The target is the transcriptional regulator MraZ from Akkermansiaceae.

Target sequence: MNSVSTVMFTGNVTHKLDPKSRVAIPANWRDAQGAMLWIIETRNEGYPILKCYTKESFEEMVNGVRSYAESRGFEPIQTNQYIGTIIGMSFQAEVSSQGKLLIPKPQRERMRLTDTAAIVGRGTYFEIWEPADFEATKTPEALAKLELDKVFGILS

Starting binder: STPRERKLEMNKIILRGVNTLLGYLQRAFGATSSKKIKATLQSNINLAKRQIAKTIGKIEALES

The predicted pose of the binder on its target:
């Protein structure tokens, strides 16, 4: 069965971590509710974050990376090694029936999460941030550094 | 959903995202006293406004 993902995560909120270090995922993000997520620990604008995908959106992301590498003339072995690295960086976590996601201790510590986390929609995936880091991306200095002519070129 | 419907949804999400970014840019413009940073923020504001207009045009074309 071949399909294009229609998962759309939009908006952002800051939610408290409960005593078990779980964060509520927005209830209106129905495709995340009760789902097994593929999660990549990475960086955005130099800050440590989690990128959270459904299975379908993770597969689409991997397929997109493969297609791009092929269009750039990469050998299949190089492409497979890169994709293997992405998959190896990932871990799985379930959003509970109550809409809660456990953030594992190693990730919490590297992200410096304490009592809240910012949950940021990015379309086919969402991100988890330390709230102070997310806010730091919105200072005058940070926003002036954005290369919006290049970013918007991708949207065309 | 159809490919046309998916493109329409994508552009509406983009429109909301760029409008949100414009708000952050305008707030930052008002929050800094640096002439250099204000000038760069103004350039980014202009780019965001242009992208909003372009994205609205795409939505209208897809709905027609």
């Amino acid at each position: 069965m071949n399909s294009v993902s229609t998962v759309m995560f939009t908006g952002n909120v800051t939610h408290k971590l409960d005593p078990k270090s779980r964060v509520a995922i927005p209830a209106n993000w129905r495709d995340a509710q009760g789902a097994m997520l593929w999660i990549i620990e990475t960086r955005n604008e130099g800050y440590p974050i989690l990128k959270c995908y459904t299975k379908e959106s993770f597969e689409e992301m991997v397929n997109g990376v493969r297609s791009y590498a092929e269009s750039r003339g990469f050998e299949p072995i190089q492409t497979n090694q890169y994709i293997g690295t992405i998959i190896g960086m990932s871990f799985q976590a379930e959003v509970s029936s109550q809409g809660k996601l456990l953030i594992p201790k190693p990730q919490r510590e590297r992200m410096r999460l304490t009592d809240t986390a910012a949950i940021v929609g990015r379309g086919t995936y969402f991100e988890i941030w330390e709230p102070a880091d997310f806010e730091a991306t919105k200072t005058p200095e940070a926003l002036a550094k954005l290369e919006l002519d290049k970013v918007f070129g991708i949207l065309s | 959903s159809t490919p046309r419907e998916r493109k329409l949804e994508m552009n509406k999400i983009i429109l909301r995202g760029v409008n949100t970014l414009l708000g952050y840019l305008q707030r930052a413009f008002g929050a800094t006293s640096s002439k250099k940073i204000k000038a760069t923020l103004q350039s980014n504001i202009n780019l965001a406004k242009r992208q909003i207009a372009k994205t609205i045009g795409k939505i209208e074309a897809l709905e027609s």

All structures and outcomes here come from computational prediction, not measurement.

## Trial 1: position 41

Judged against the starting design, Leu41 to Asn greatly diminishes predicted binding. Leu41, in the binder's second helix, rests against the target's Pro140, Leu143 and Ala144, whereas the variant cannot be docked reliably. A polar amide probably suits this nonpolar patch poorly. The starting design remains the current lead.

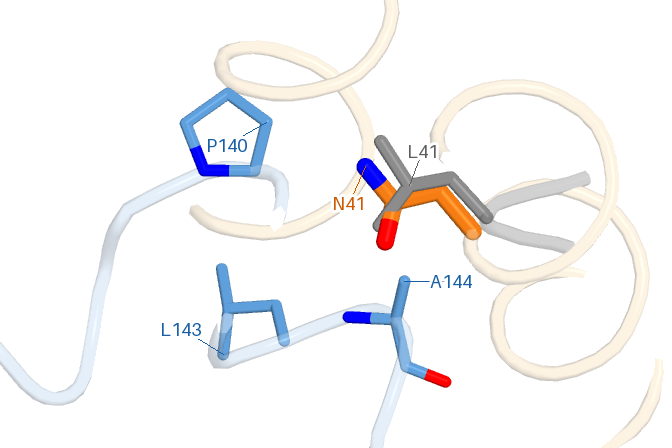
Leu41 to Asn, overlaid on the earlier pose near target Pro140, Leu143 and Ala144, with the old side chain gray, the new one orange and target residues blue. In every panel, a dashed line is a polar contact in that particular model; the text counts only contacts that most of the models share.

## Trial 2: position 58

Lys58 to Glu makes essentially no predicted difference and is not kept. Late in the second helix, Lys58 hydrogen-bonds to the backbone of target Leu155, while Glu makes no lasting contact. That bond appears dispensable.

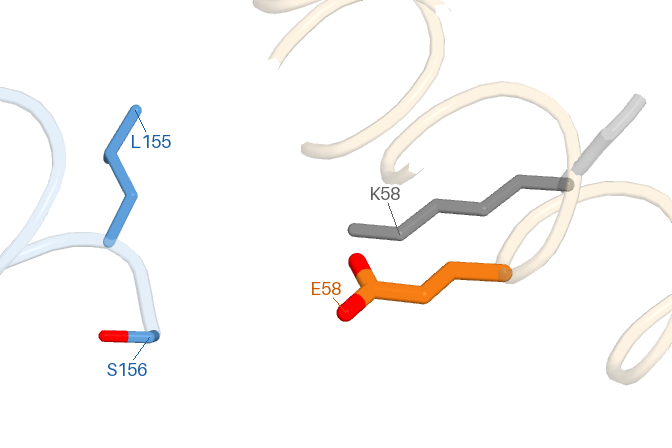
Lys58 to Glu near target Leu155 and Ser156.

## Trial 3: positions 14 and 58

Ile14 to Arg with Lys58 to Met leaves modelled binding about as it was, so the current lead stands. Ile14, in the first helix, lies against target Leu155, which Arg only grazes. Met58 and the binder's Gln51 also lose touch with Leu155, suggesting that this edge of the site contributes little.

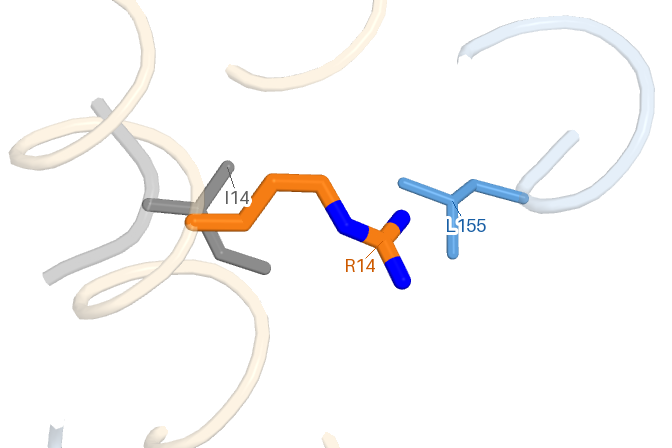
Ile14 to Arg beside target Leu155.

## Trial 4: positions 46 and 47

The variant with Asn46 to Asp and Leu47 to Lys roughly keeps its predicted affinity and is not adopted. Neither residue at 46 engages the target. Lys47 retains leucine's contacts with target Leu148 and Asp149 and adds a salt bridge to Asp149. However, positions 47 and 48 both lose target Phe152, and Lys58 loses its hydrogen bond, so gains and losses may cancel.

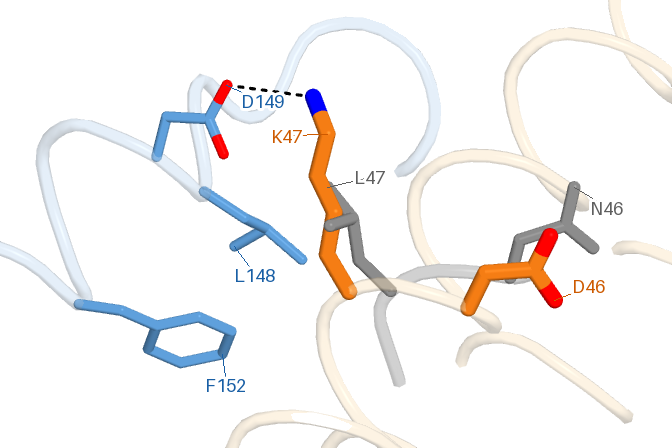
Asn46 to Asp and Leu47 to Lys, with target Leu148, Asp149 and Phe152.

## Trial 5: positions 14, 24 and 32

Grafting Ile14 to Leu, Tyr24 to Phe and Thr32 to Val onto the current lead loosens its predicted grip, and all are dropped. Each keeps its target partner: Leu155, Lys138 and Pro140, respectively. Elsewhere, the binder's Leu25 gains target Leu143, but Leu41 loses Pro140, and Gln51 and Lys58 lose Leu155. The disturbance at Leu41 may matter, though no single cause is clear.

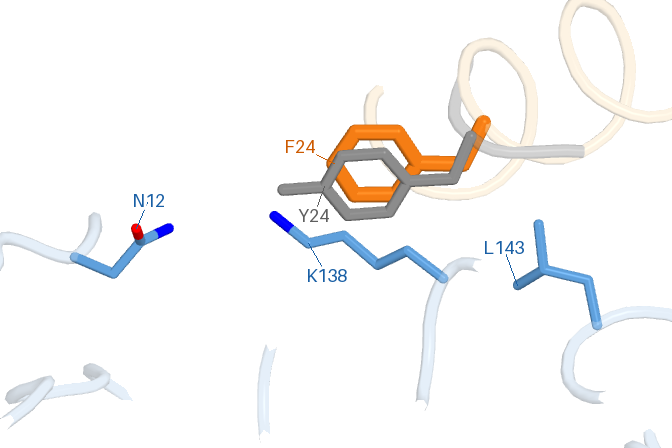
Tyr24 to Phe among target Asn12, Lys138 and Leu143.

## Trial 6: positions 44 and 48

Against the current lead, Asn44 to Leu with Ala48 to Ile sharply reduces predicted binding, and neither is kept. Asn44 hydrogen-bonds to the backbone of target Leu143 and Leu146, and Ala48 sits against Phe152. The variant has no dependable placement. Leucine cannot make those bonds and isoleucine may crowd Phe152, so either could be responsible.

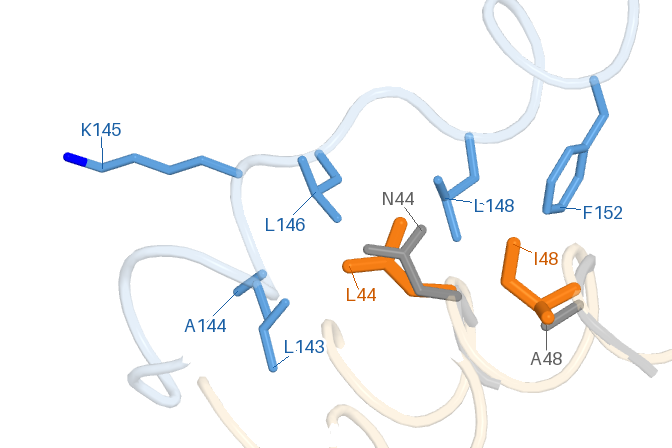
Asn44 to Leu and Ala48 to Ile, overlaid on the earlier pose near target Leu143, Leu146 and Phe152.

## Trial 7: positions 44 and 47

Asn44 to Trp with Leu47 to Arg is a large predicted regression and is discarded. Both original residues touch target Leu148, but no trustworthy complex emerges for the variant. Tryptophan may be too bulky for the space beside the target backbone, although an effect of arginine cannot be excluded.

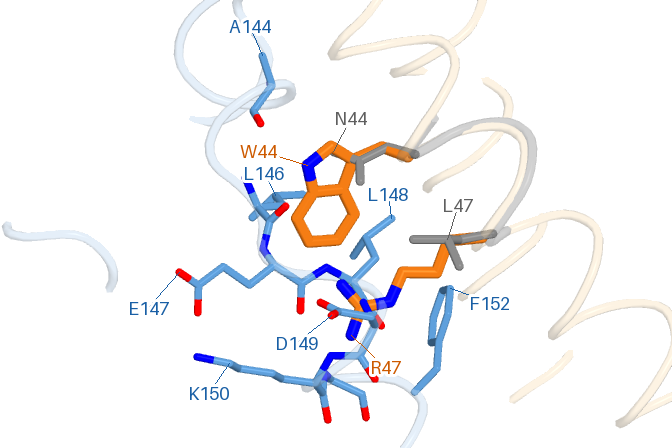
Asn44 to Trp and Leu47 to Arg, overlaid on the earlier pose near target Leu146, Leu148, Asp149 and Phe152.

## Trial 8: positions 44 and 47

Asn44 to His with Leu47 to Lys boosts modelled binding, and this variant becomes the current lead. His44 preserves the backbone hydrogen bonds to target Leu143 and Leu146, adds one to Ala144, and nestles against Ala144 and Leu148. Lys47 gives up Leu148 but pairs with Asp149 while still touching Phe152. The binder's Leu21 and Leu25 also gain target Phe152 and Leu143, respectively.

Histidine's compact polar ring plausibly combines bonding and packing. Lys47 brought no gain alongside Asp46, which points toward His44, but neither substitution is tested alone.

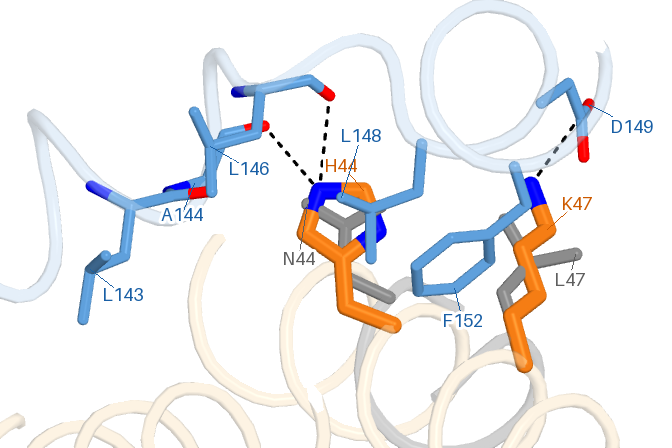
Asn44 to His and Leu47 to Lys, with target Leu143, Ala144, Leu146 and Asp149.

## Trial 9: positions 1 and 6

The variant with Ser1 to Gly and Arg6 to Ala loses much of its predicted affinity, cannot be placed reliably and is set aside. In the current lead, the binder's Ser1 touches target Ser3, and Arg6 has no stable partner. These sparse contacts do not explain so large an effect.

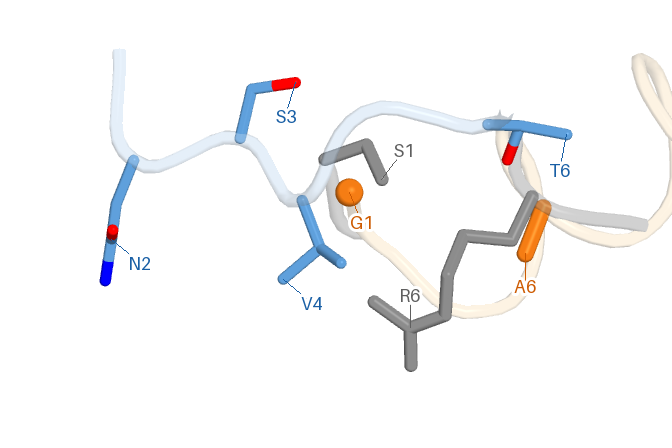
Ser1 to Gly and Arg6 to Ala, overlaid on the earlier pose near target Asn2, Ser3, Val4 and Thr6.

## Trial 10: positions 9, 16 and 31

Adding Glu9 to Arg, Arg16 to Ala and Ala31 to Glu improves the predicted grip, and all enter the current lead. Along the first helix, position 9 still touches target Thr6, position 16 keeps contact with Thr10 but loses its hydrogen bond, and position 31 still only brushes Pro140. The binder's Arg27 gains a salt bridge to target Glu135. Redistributed charge may help, but no single substitution can be credited.

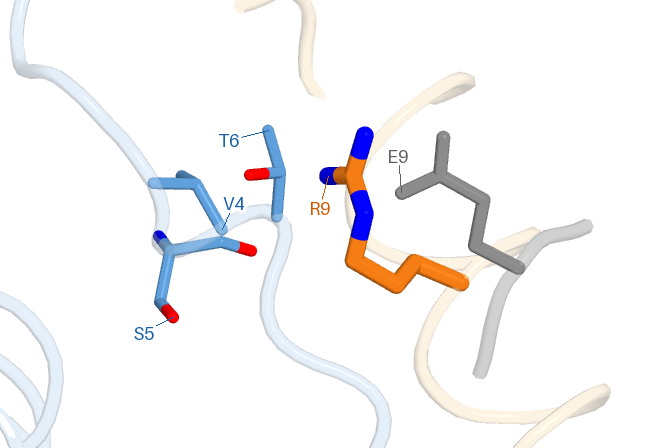
Glu9 to Arg near target Val4, Ser5 and Thr6.

## Trial 11: positions 27 and 51

Compared with the current lead, Arg27 to Tyr with Gln51 to Leu diminishes predicted binding, and both are dropped. Tyr27 loses the bridge to target Glu135 and finds no replacement. Leu51 keeps target Phe152 but loses Leu155. Either change may contribute, although losing Leu155 was tolerated in trial 3.

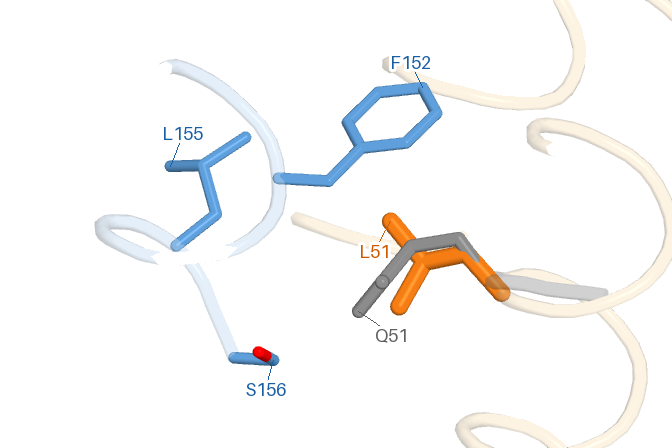
Gln51 to Leu beside target Phe152, Leu155 and Ser156.

## Trial 12: positions 27, 41 and 51

Combining Arg27 to Lys, Leu41 to Tyr and Gln51 to Leu is a large predicted step back, leaving the current lead in place. No reliable pose is available to inspect. Lys27 conserves the charge, and Leu51 still allowed docking in trial 11, so suspicion falls on Tyr41. Its ring may not fit where leucine meets target Pro140, Leu143 and Ala144.

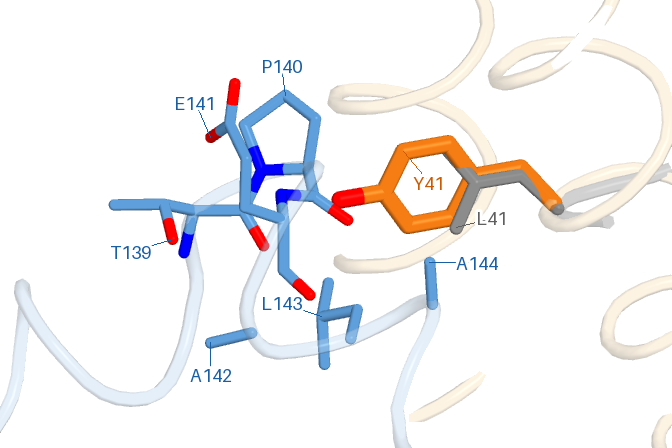
Leu41 to Tyr, overlaid on the earlier pose near target Pro140, Leu143 and Ala144.

## Trial 13: positions 24 and 25

Tyr24 to Gln with Leu25 to Tyr greatly reduces modelled binding and is not carried forward. Tyr24 hydrogen-bonds to target Asn12 and lies against Phe134 and Lys138, whereas Gln24 touches only Leu143. Tyr25 keeps Leu143 and bonds to the backbone of target Leu146, but the binder shifts, losing contacts with target Thr10, Gly123 and Glu135. The contacts gained apparently cannot compensate for the displaced first helix.

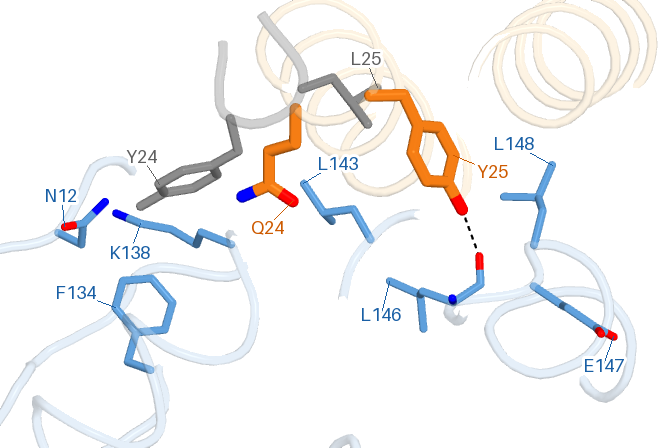
Tyr24 to Gln and Leu25 to Tyr, with target Asn12, Phe134, Lys138, Leu143 and Leu146.

## Trial 14: positions 16 and 18

The variant with Ala16 to Pro and Val18 to Lys loses predicted affinity by a wide margin and is discarded. Pro16 no longer touches target Thr10, Lys18 takes valine's place against Phe152, and the binder's Tyr24 loses Phe134. Proline may distort the first helix, and a charge probably sits poorly beside a nonpolar ring.

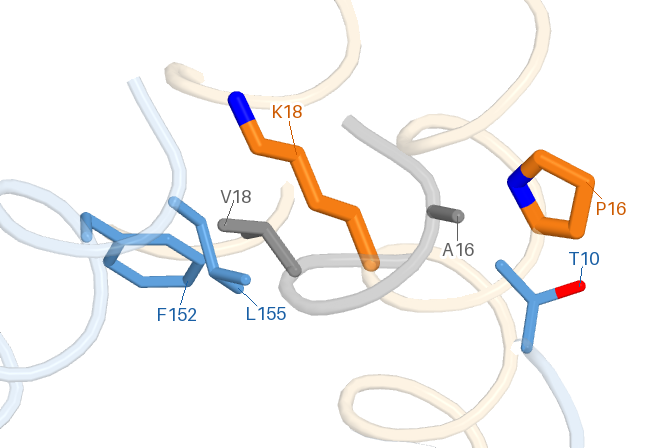
Ala16 to Pro and Val18 to Lys near target Thr10, Phe152 and Leu155.

## Trial 15: position 16

Placing Ala16 to Tyr on the current lead tightens its predicted grip, and the substitution is kept. Alanine touches only target Thr10. Tyrosine lies against both Met8 and Thr10 and hydrogen-bonds to the backbone of Gly11 and Gly121, so its ring and hydroxyl probably both help anchor these loops. The gain comes despite Tyr24 losing target Phe134 and Arg27 losing Glu135, suggesting that neither contact is essential.

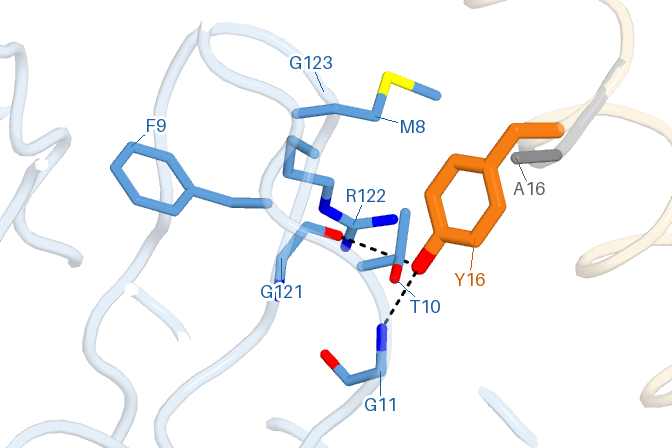
Ala16 to Tyr among target Met8, Thr10, Gly11 and Gly121.

## Trial 16: positions 21 and 24

Judged against the current lead, Leu21 to Trp with Tyr24 to Trp weakens predicted binding, and neither is kept. Trp21 adds target Leu146 and Val151 to leucine's partners, Leu148 and Phe152. Trp24 keeps Lys138 and gains Phe134, but loses the hydrogen bond to Asn12. That loss, or crowding by the larger rings, may outweigh the extra packing.

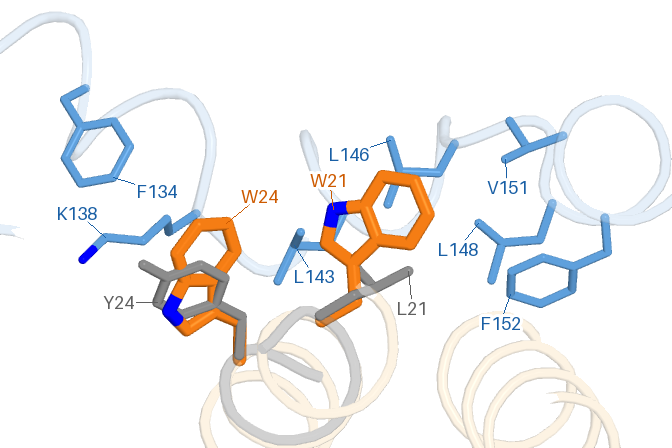
Leu21 to Trp and Tyr24 to Trp, with target Phe134, Lys138, Leu146, Leu148, Val151 and Phe152.

## The resulting design

The best design comes from trial 15 and carries Glu9 to Arg, Arg16 to Tyr, Ala31 to Glu, Asn44 to His and Leu47 to Lys. Its predicted binding is far better than the start's, with a confidently modelled interface in which Arg9 pairs with target Glu60.

Final binder: STPRERKLRMNKIILYGVNTLLGYLQRAFGETSSKKIKATLQSHINKAKRQIAKTIGKIEALES

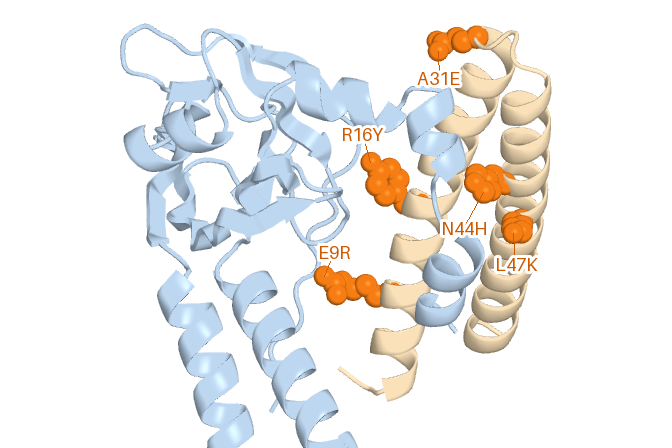
The final complex, with the target pale blue, the binder pale orange and side chains that differ from the start as orange spheres.

## What MraZ wants from a binder

The predictions favor moderately sized nonpolar side chains against the target's surface from Pro140 to Phe152. Leu41 has the most direct support, with the binder's Val18, Leu21 and Leu25 completing the patch. Around it, they favor rings that also hydrogen-bond: Tyr16 at the target's Gly11 and Gly121, His44 at the backbone of Leu143, Ala144 and Leu146, and Tyr24 at Asn12. Of these, only Tyr16 is tested alone. Binder Lys47 suits target Asp149, while positions 14 and 58 appear tolerant.

They disfavor Asn at binder position 41 and, on the evidence of combined substitutions, Tyr at 41, Leu or Trp at 44, replacing Tyr24, added bulk at 21, 25 or 48, proline at 16 and charge at 18. Changing Ser1 and Arg6 together is also disfavored, for reasons the contacts leave open.